# Minibinder variants against a bacterial DUF86 domain-containing protein

The target was a bacterial DUF86 domain-containing protein.

Target sequence: MTPRTIRAEVVLDKAAWVRAMLGELQRLPLATEEQFLSDHRNPAAAESFLRRALEGLLDLGRHILSKGFGEGVVEYKKVAERLAEHGVITGPSGQRLVEMAGYRNRLVHFYDEPTRQELYEICTKQLADVEGVLDEILAWLRRHPERLDTSL

Starting binder sequence: ELEELLRQARALYREFARVAARDDEAELRRALRELRRQKRRFRRYRRRRRRRGRRFDNWRERSLDATIDTIFDFLDPLFEYRLRRLRRRRRRR

The predicted pose of the binder on its target:
Amino acid sequence: MTPRTIRAEVVLDKAAWVRAMLGELQRLPLATEEQFLSDHRNPAAAESFLRRALEGLLDLGRHILSKGFGEGVVEYKKVAERLAEHGVITGPSGQRLVEMAGYRNRLVHFYDEPTRQELYEICTKQLADVEGVLDEILAWLRRHPERLDTSL
Amino acid sequence: ELEELLRQARALYREFARVAARDDEAELRRALRELRRQKRRFRRYRRRRRRRGRRFDNWRERSLDATIDTIFDFLDPLFEYRLRRLRRRRRRR
Repeated sequence: MTPRTIRAEVVLDKAAWVRAMLGELQRLPLATEEQFLSDHRNPAAAESFLRRALEGLLDLGRHILSKGFGEGVVEYKKVAERLAEHGVITGPSGQRLVEMAGYRNRLVHFYDEPTRQELYEICTKQLADVEGVLDEILAWLRRHPERLDTSL
Repeated sequence: ELEELLRQARALYREFARVAARDDEAELRRALRELRRQKRRFRRYRRRRRRRGRRFDNWRERSLDATIDTIFDFLDPLFEYRLRRLRRRRRRR
């Protein structure tokens, strides 16, 4: 029996969410570090949108593991590892997603928060990696339409 | 107007789900033709925006554009897959 339980609606909703949060990050004043740091609301917004983007991506991965592979994975770093091991994403993208999971864990731990300078670096240098992992997941799903449930 | 196009693309997904549940080849073919018509309309709109000098530096518009593309590129192979399955069931003898 092949479970056809990865819900297409969830995939599309999570992809739209991740892209929306990345879009909000790119609207921040990122031209220079000085501009970004000139208003303390910029790092606060970056933290919020980045966390939401990473959680959306990792929750999509968790959905795929649960519904497509029968794996109830709780920890975000393990989600990243299992996606790569199943070939949903490449090995290098799996490593990038483990790093993203680690960064998301820092964002929710009060005394482990990234500095405002770290947030600037992520927003200017690493958002393409987030979208790249999303695109690999979407490409894998497009190659496996038999794994998708289209019911609402 | 990208937000309106996103709403229209999501409506097409909902129509696909309804039509697919009925397992009717003619309805699926009709829905696929409509999907491809709307996909062409969206791509013409995107080309017109580029000719008017709109720049890639509007990340919100780029994100919406990519999301709309994702919906269309996701639905087309799903429609094709469902049509192939229906044709195989009719050919079984």

All structures and binding outcomes here were predicted computationally, and none was measured in an assay.

## Helix 1 and the two ends of helix 3

The A20V/S63D variant was predicted to bind the target worse than the starting binder, which remained the template, the best design so far. In binder helix 3, Ser63 had packed against target Arg19 and hydrogen-bonded to its backbone. Asp63 lost both contacts and lay near target Glu131, suggesting charge repulsion. In helix 1, Val20 only grazed target Thr150, as alanine had.

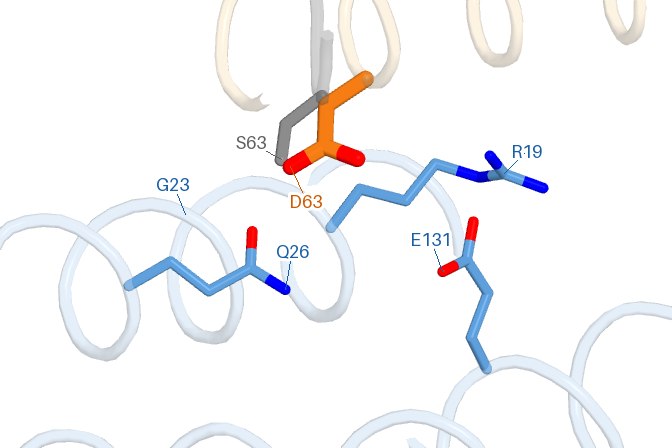
S63D near target Arg19, Gly23, Gln26 and Glu131, with the old side chain gray, the new one orange and target residues blue. Each close-up shows one of several predicted models, with close polar atoms joined by dashes; a bond that most other predictions lack is treated as absent in the text.

Adding R10A, Y13N, F16Y and S63T made little difference to predicted binding, and the template stood. Ala10 gave up a salt bridge to target Asp13. Tyr13 had contacted target Ala8, Glu9, Leu12, Thr150 and Leu152, whereas Asn13 reached only Leu12. Tyr16 traded target Thr150 for Ala8 and Asp149, perhaps compensating, and Thr63 still packed against target Arg19.

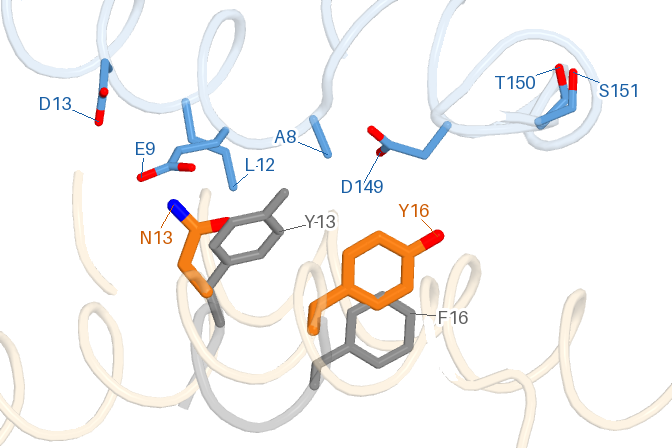
Y13N and F16Y near target Ala8, Glu9, Leu12, Asp149 and Thr150.

Carrying A17G and L78P, the binder formed a far weaker predicted interaction than the template did. Gly17 lost alanine's packing against target Leu152. Pro78 kept target Pro145 and Thr150 but no longer reached Leu148. Both replacements tend to destabilize helices, which may have added to the cost of the lost packing.

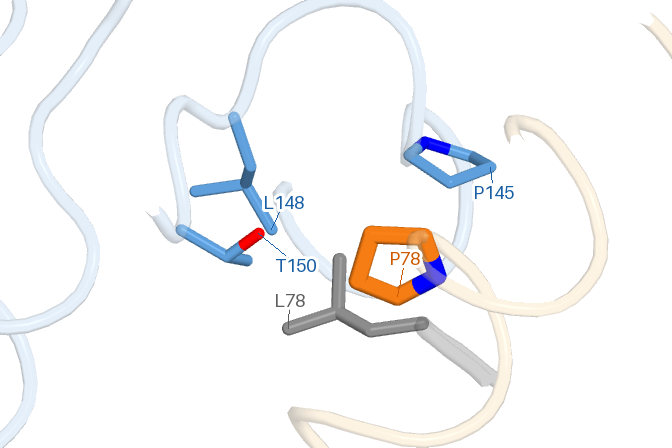
L78P near target Pro145, Leu148 and Thr150.

Y13F with A17G was roughly neutral for predicted binding and was not retained. Phe13 kept most of tyrosine's packing but, lacking the hydroxyl, lost the hydrogen bonds to the backbone of target Glu9 and Thr150. Gly17 again lost its packing on target Leu152. The binder shifted, and its Arg62 formed a salt bridge with target Glu24. Since A17G was tolerated here, L78P was the likelier cause of the preceding loss.

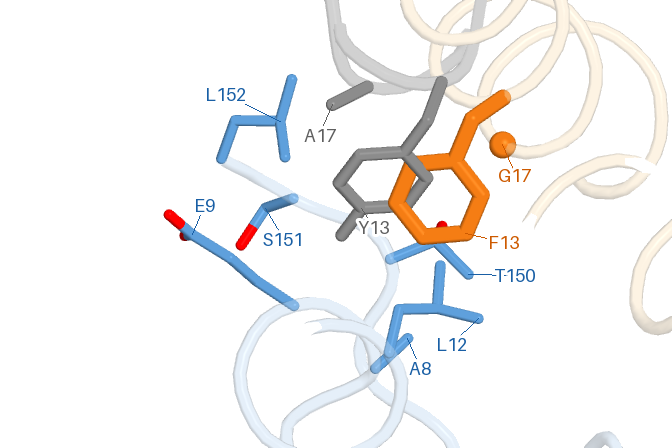
Y13F and A17G near target Ala8, Glu9, Leu12, Thr150 and Leu152.

The binder was next changed by Y13L, F16S, W59H and I71K, and severe impairment of binding was predicted. Leu13 contacted only target Glu9, and Ser16 lost target Thr150, so neither position offered a ring to the target. At the start of helix 3, His59 hydrogen-bonded to target Glu24, where tryptophan had packed against Gln26. Lys71 brought a charge beside nonpolar target Leu12, which isoleucine had only brushed.

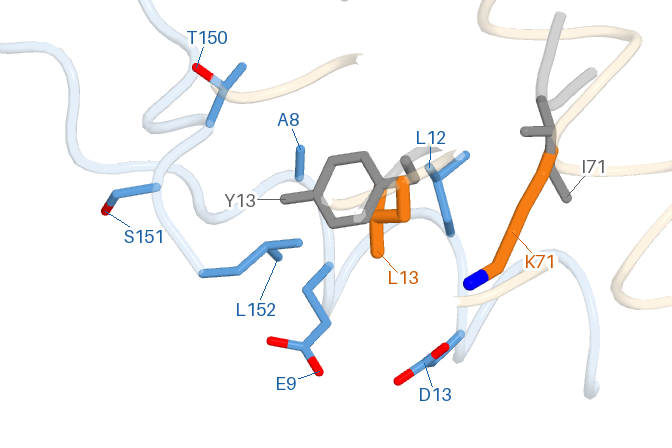
Y13L and I71K near target Glu9, Leu12, Asp13 and Leu152.

## The nonpolar face of helix 3 and its neighbours

The F74D/P77S form was predicted to grip the target far less tightly. Binder Phe74 had nestled among target Ala8, Val11, Leu12, Leu141, Arg142 and Leu148, while Pro77 lay at the edge of the interface. The variant could not be placed reliably on the target. Putting a carboxylate into this largely nonpolar pocket was the probable cause.

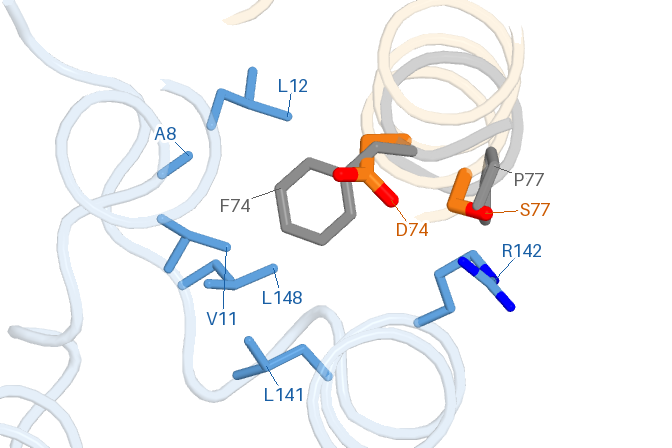
F74D and P77S, laid onto the earlier design's pose, near target Val11, Leu12, Leu141, Arg142 and Leu148.

The Y13D/W59Y/R60M/L78F variant bound far worse in the prediction, and its placement was also uncertain. Asp13 put an acid where a ring had packed against target Glu9 and Leu12, and Phe78 may have crowded leucine's site by target Pro145 and Leu148. Any benefit from removing binder Arg60 from beside target Arg27 was hidden, as was the effect of shrinking binder Trp59.

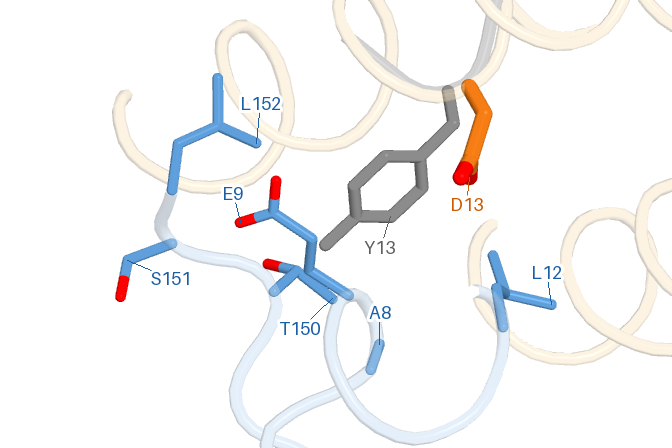
Y13D, laid onto the earlier design's pose, near target Ala8, Glu9, Leu12, Thr150 and Leu152.

Adding A17E and Y81S was expected to make binding much weaker. Binder Ala17 had packed against target Leu152, and Tyr81, late in helix 3, against target Pro145 and Glu146. No dependable bound structure emerged. Glutamate plausibly suited the first site poorly, and serine was probably too small to cover the second.

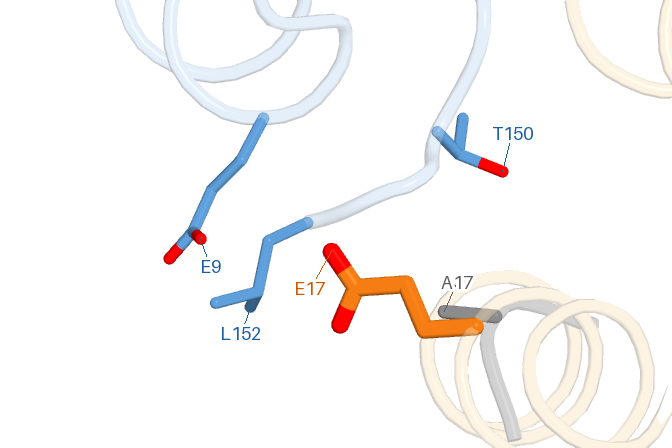
A17E near target Glu9, Thr150 and Leu152.

With Y13F, A20T, Y81K and R82A, the computed interaction was far weaker than the template's. Phe13 still packed against target Ala8, Leu12 and Thr150, but the other new residues made no lasting contact. Target Pro145 and Glu146 lost their contact with binder position 81, and target Thr150 lost its hydrogen bond from Arg82. Y13F had been tolerated earlier, which pointed toward these helix 3 losses.

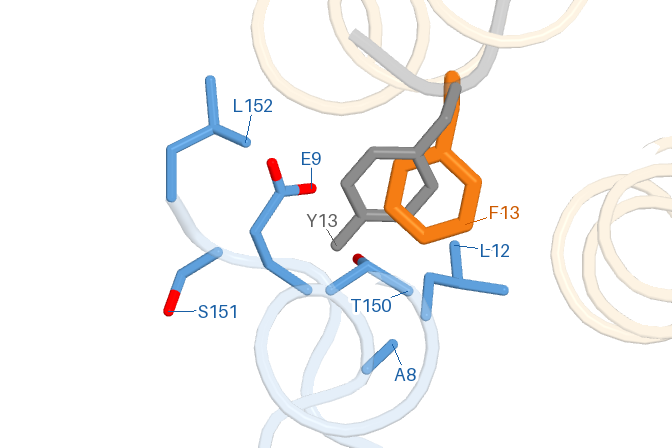
Y13F near target Ala8, Glu9, Leu12, Thr150 and Leu152.

T67D with F74L was a predicted gain for binding, and this variant became the template. In the middle of helix 3, Asp67 kept threonine's packing against target Ala16 and added a salt bridge to target Arg19. Leu74 filled less of the pocket than phenylalanine but preserved nonpolar contact with target Val11, Leu12 and Leu141. The salt bridge was a plausible source of the gain, although neither change was tested alone.

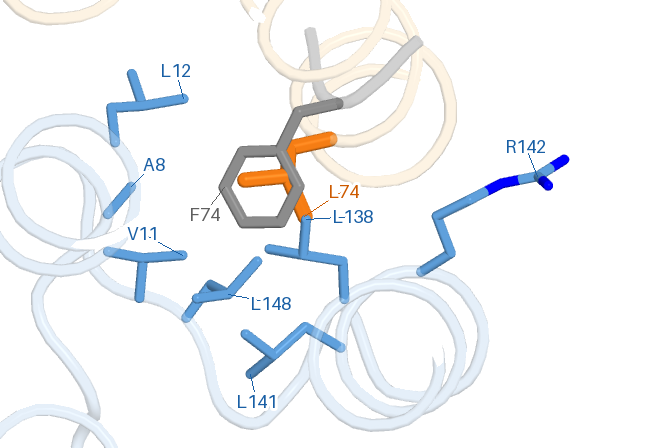
F74L near target Val11, Leu12, Leu141, Arg142 and Leu148.

L2I and P77A had essentially no net effect on predicted binding and were not carried forward. Binder position 2, at the start of helix 1, stayed clear of the target. Ala77 packed against target Arg142 where proline had packed against Pro145, apparently an even exchange.

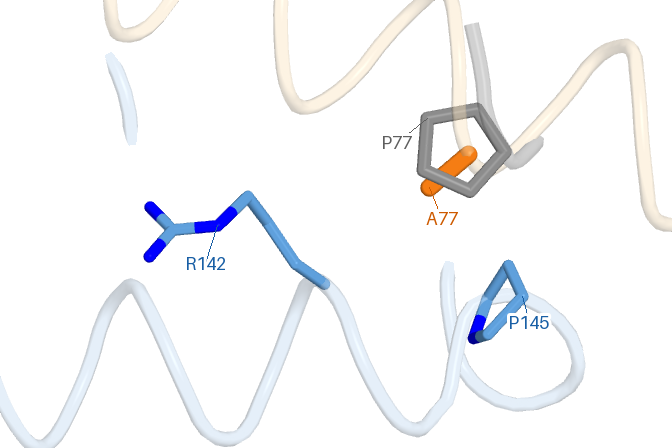
P77A near target Arg142 and Pro145.

## Contacts along the target's N-terminal helix

The form carrying Y13F, R55D, W59P and Y81L was predicted to grip the target more tightly and became the new template. Binder Trp59 had only skimmed target Gly23 and Gln26, whereas Pro59 packed against both and against Arg27. Proline is readily accommodated in a helix's first turn, which may explain its fit. Leu81 preserved the contacts with target Pro145 and Glu146. Phe13 packed against target Ala8, Leu12 and Thr150 without tyrosine's hydrogen bond, and loop position 55 remained out of contact. Individual contributions were unresolved.

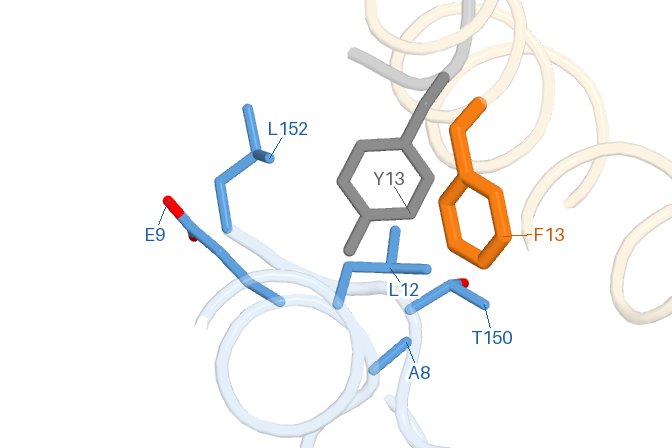
Y13F near target Ala8, Glu9, Leu12, Thr150 and Leu152.

The F13V/D67Q variant was predicted to bind far worse than this template, with no trustworthy placement on the target. Valine probably could not span target Ala8, Leu12 and Thr150 as the ring had, and neutral glutamine could not form the salt bridge to target Arg19.

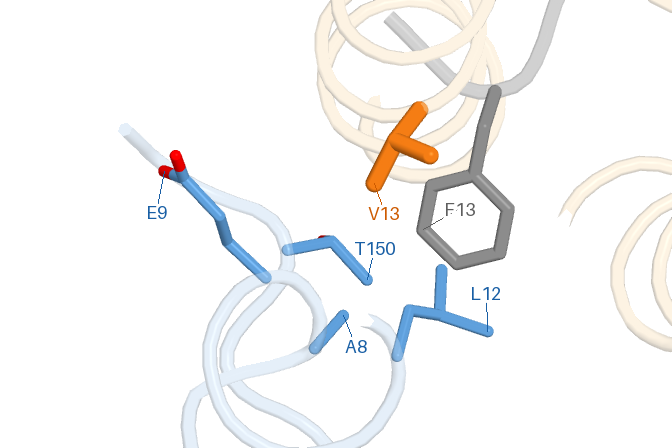
F13V near target Ala8, Glu9, Leu12 and Thr150.

Adding F16I, A17V, S63P and I71R weakened predicted binding. Ile16 and Val17 lost the packing of their predecessors against target Thr150. Pro63 still met target Arg19 but may have strained helix 3. Arg71 kept isoleucine's contact with target Leu12 and formed a salt bridge to Asp13. Binder Arg10 lost its contacts with both, however, so one bridge merely replaced another.

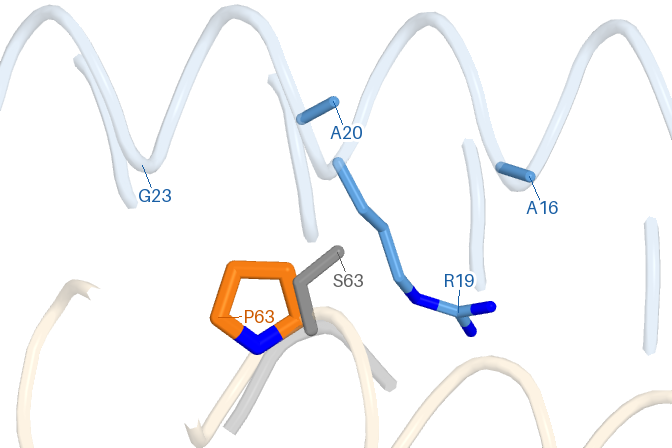
S63P near target Ala16, Arg19, Ala20 and Gly23.

Carrying R10I and R14N, the binder formed a much weaker modelled interaction, and its position was uncertain. In helix 1, Arg10 had engaged target Leu12 and Asp13, and Arg14 had packed against target Leu152. An earlier variant had tolerated losing both the Asp13 bridge and the Leu152 packing, so these contacts alone did not explain the result.

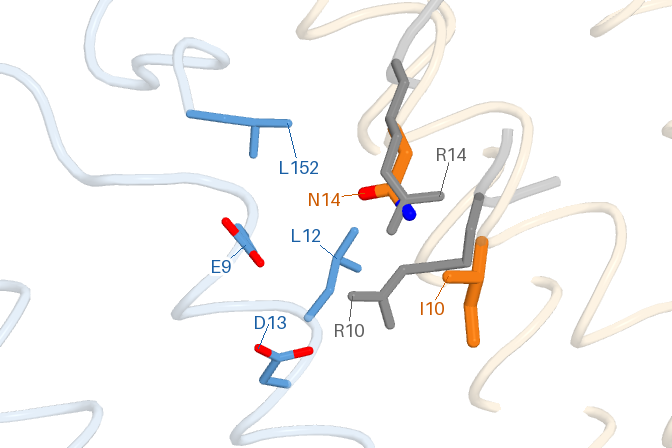
R10I and R14N near target Glu9, Leu12, Asp13 and Leu152.

F13Y, P59W, D67T and L81Y, all reversions to starting residues, were together a predicted loss for binding. Tyr13 regained its hydrogen bond to the backbone of target Glu9, and Tyr81 covered the same target residues as leucine. However, Thr67 lacked the salt bridge to target Arg19, Trp59 did not reach target Arg27, and binder Arg60 again approached that like charge. These differences probably outweighed the recovered bond.

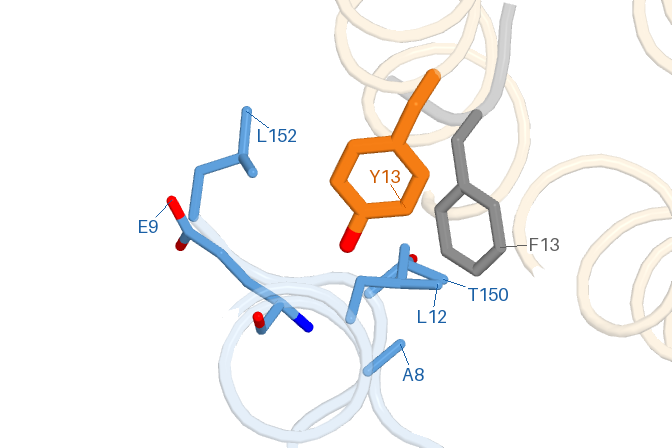
F13Y near target Ala8, Glu9, Leu12, Thr150 and Leu152.

## The interface as a whole

The best design carried Y13F, R55D, W59P, T67D, F74L and Y81L. It was predicted to bind far better than the starting binder, and its interface was modelled with confidence.

Final binder sequence: ELEELLRQARALFREFARVAARDDEAELRRALRELRRQKRRFRRYRRRRRRRGRDFDNPRERSLDADIDTIFDLLDPLFELRLRRLRRRRRRR

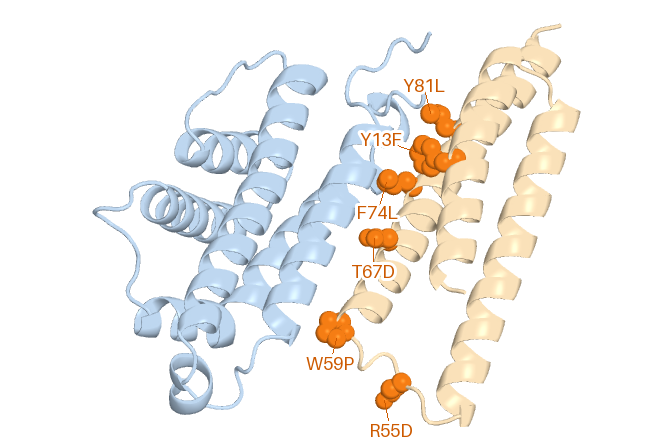
The whole final complex, with the target pale blue, the binder pale orange and side chains that differ from the start as orange spheres.

Because every variant combined changes, preferences at single positions remained inferences. Along binder helix 3, the predictions favored nonpolar side chains against the target's Leu141 to Thr150 region: leucine at 74 and 78, and leucine or tyrosine at 81. Against the target's N-terminal helix, they favored aspartate at 67 to pair with Arg19, serine or threonine at 63, isoleucine at 71 and proline at 59.

In binder helix 1, they favored aromatic rings at 13 and 16, facing target Ala8, Leu12 and Thr150, although asparagine at 13 was tolerated in a variant with tyrosine at 16. A small residue suited position 17, and the arginines at 10 and 14 were best left in place.

The predictions argued against acids at binder positions 13, 17, 63 and 74, positive charges at 71, proline at 63 or 78, and serine or lysine at 81, each of which appeared only in variants with weaker predicted binding.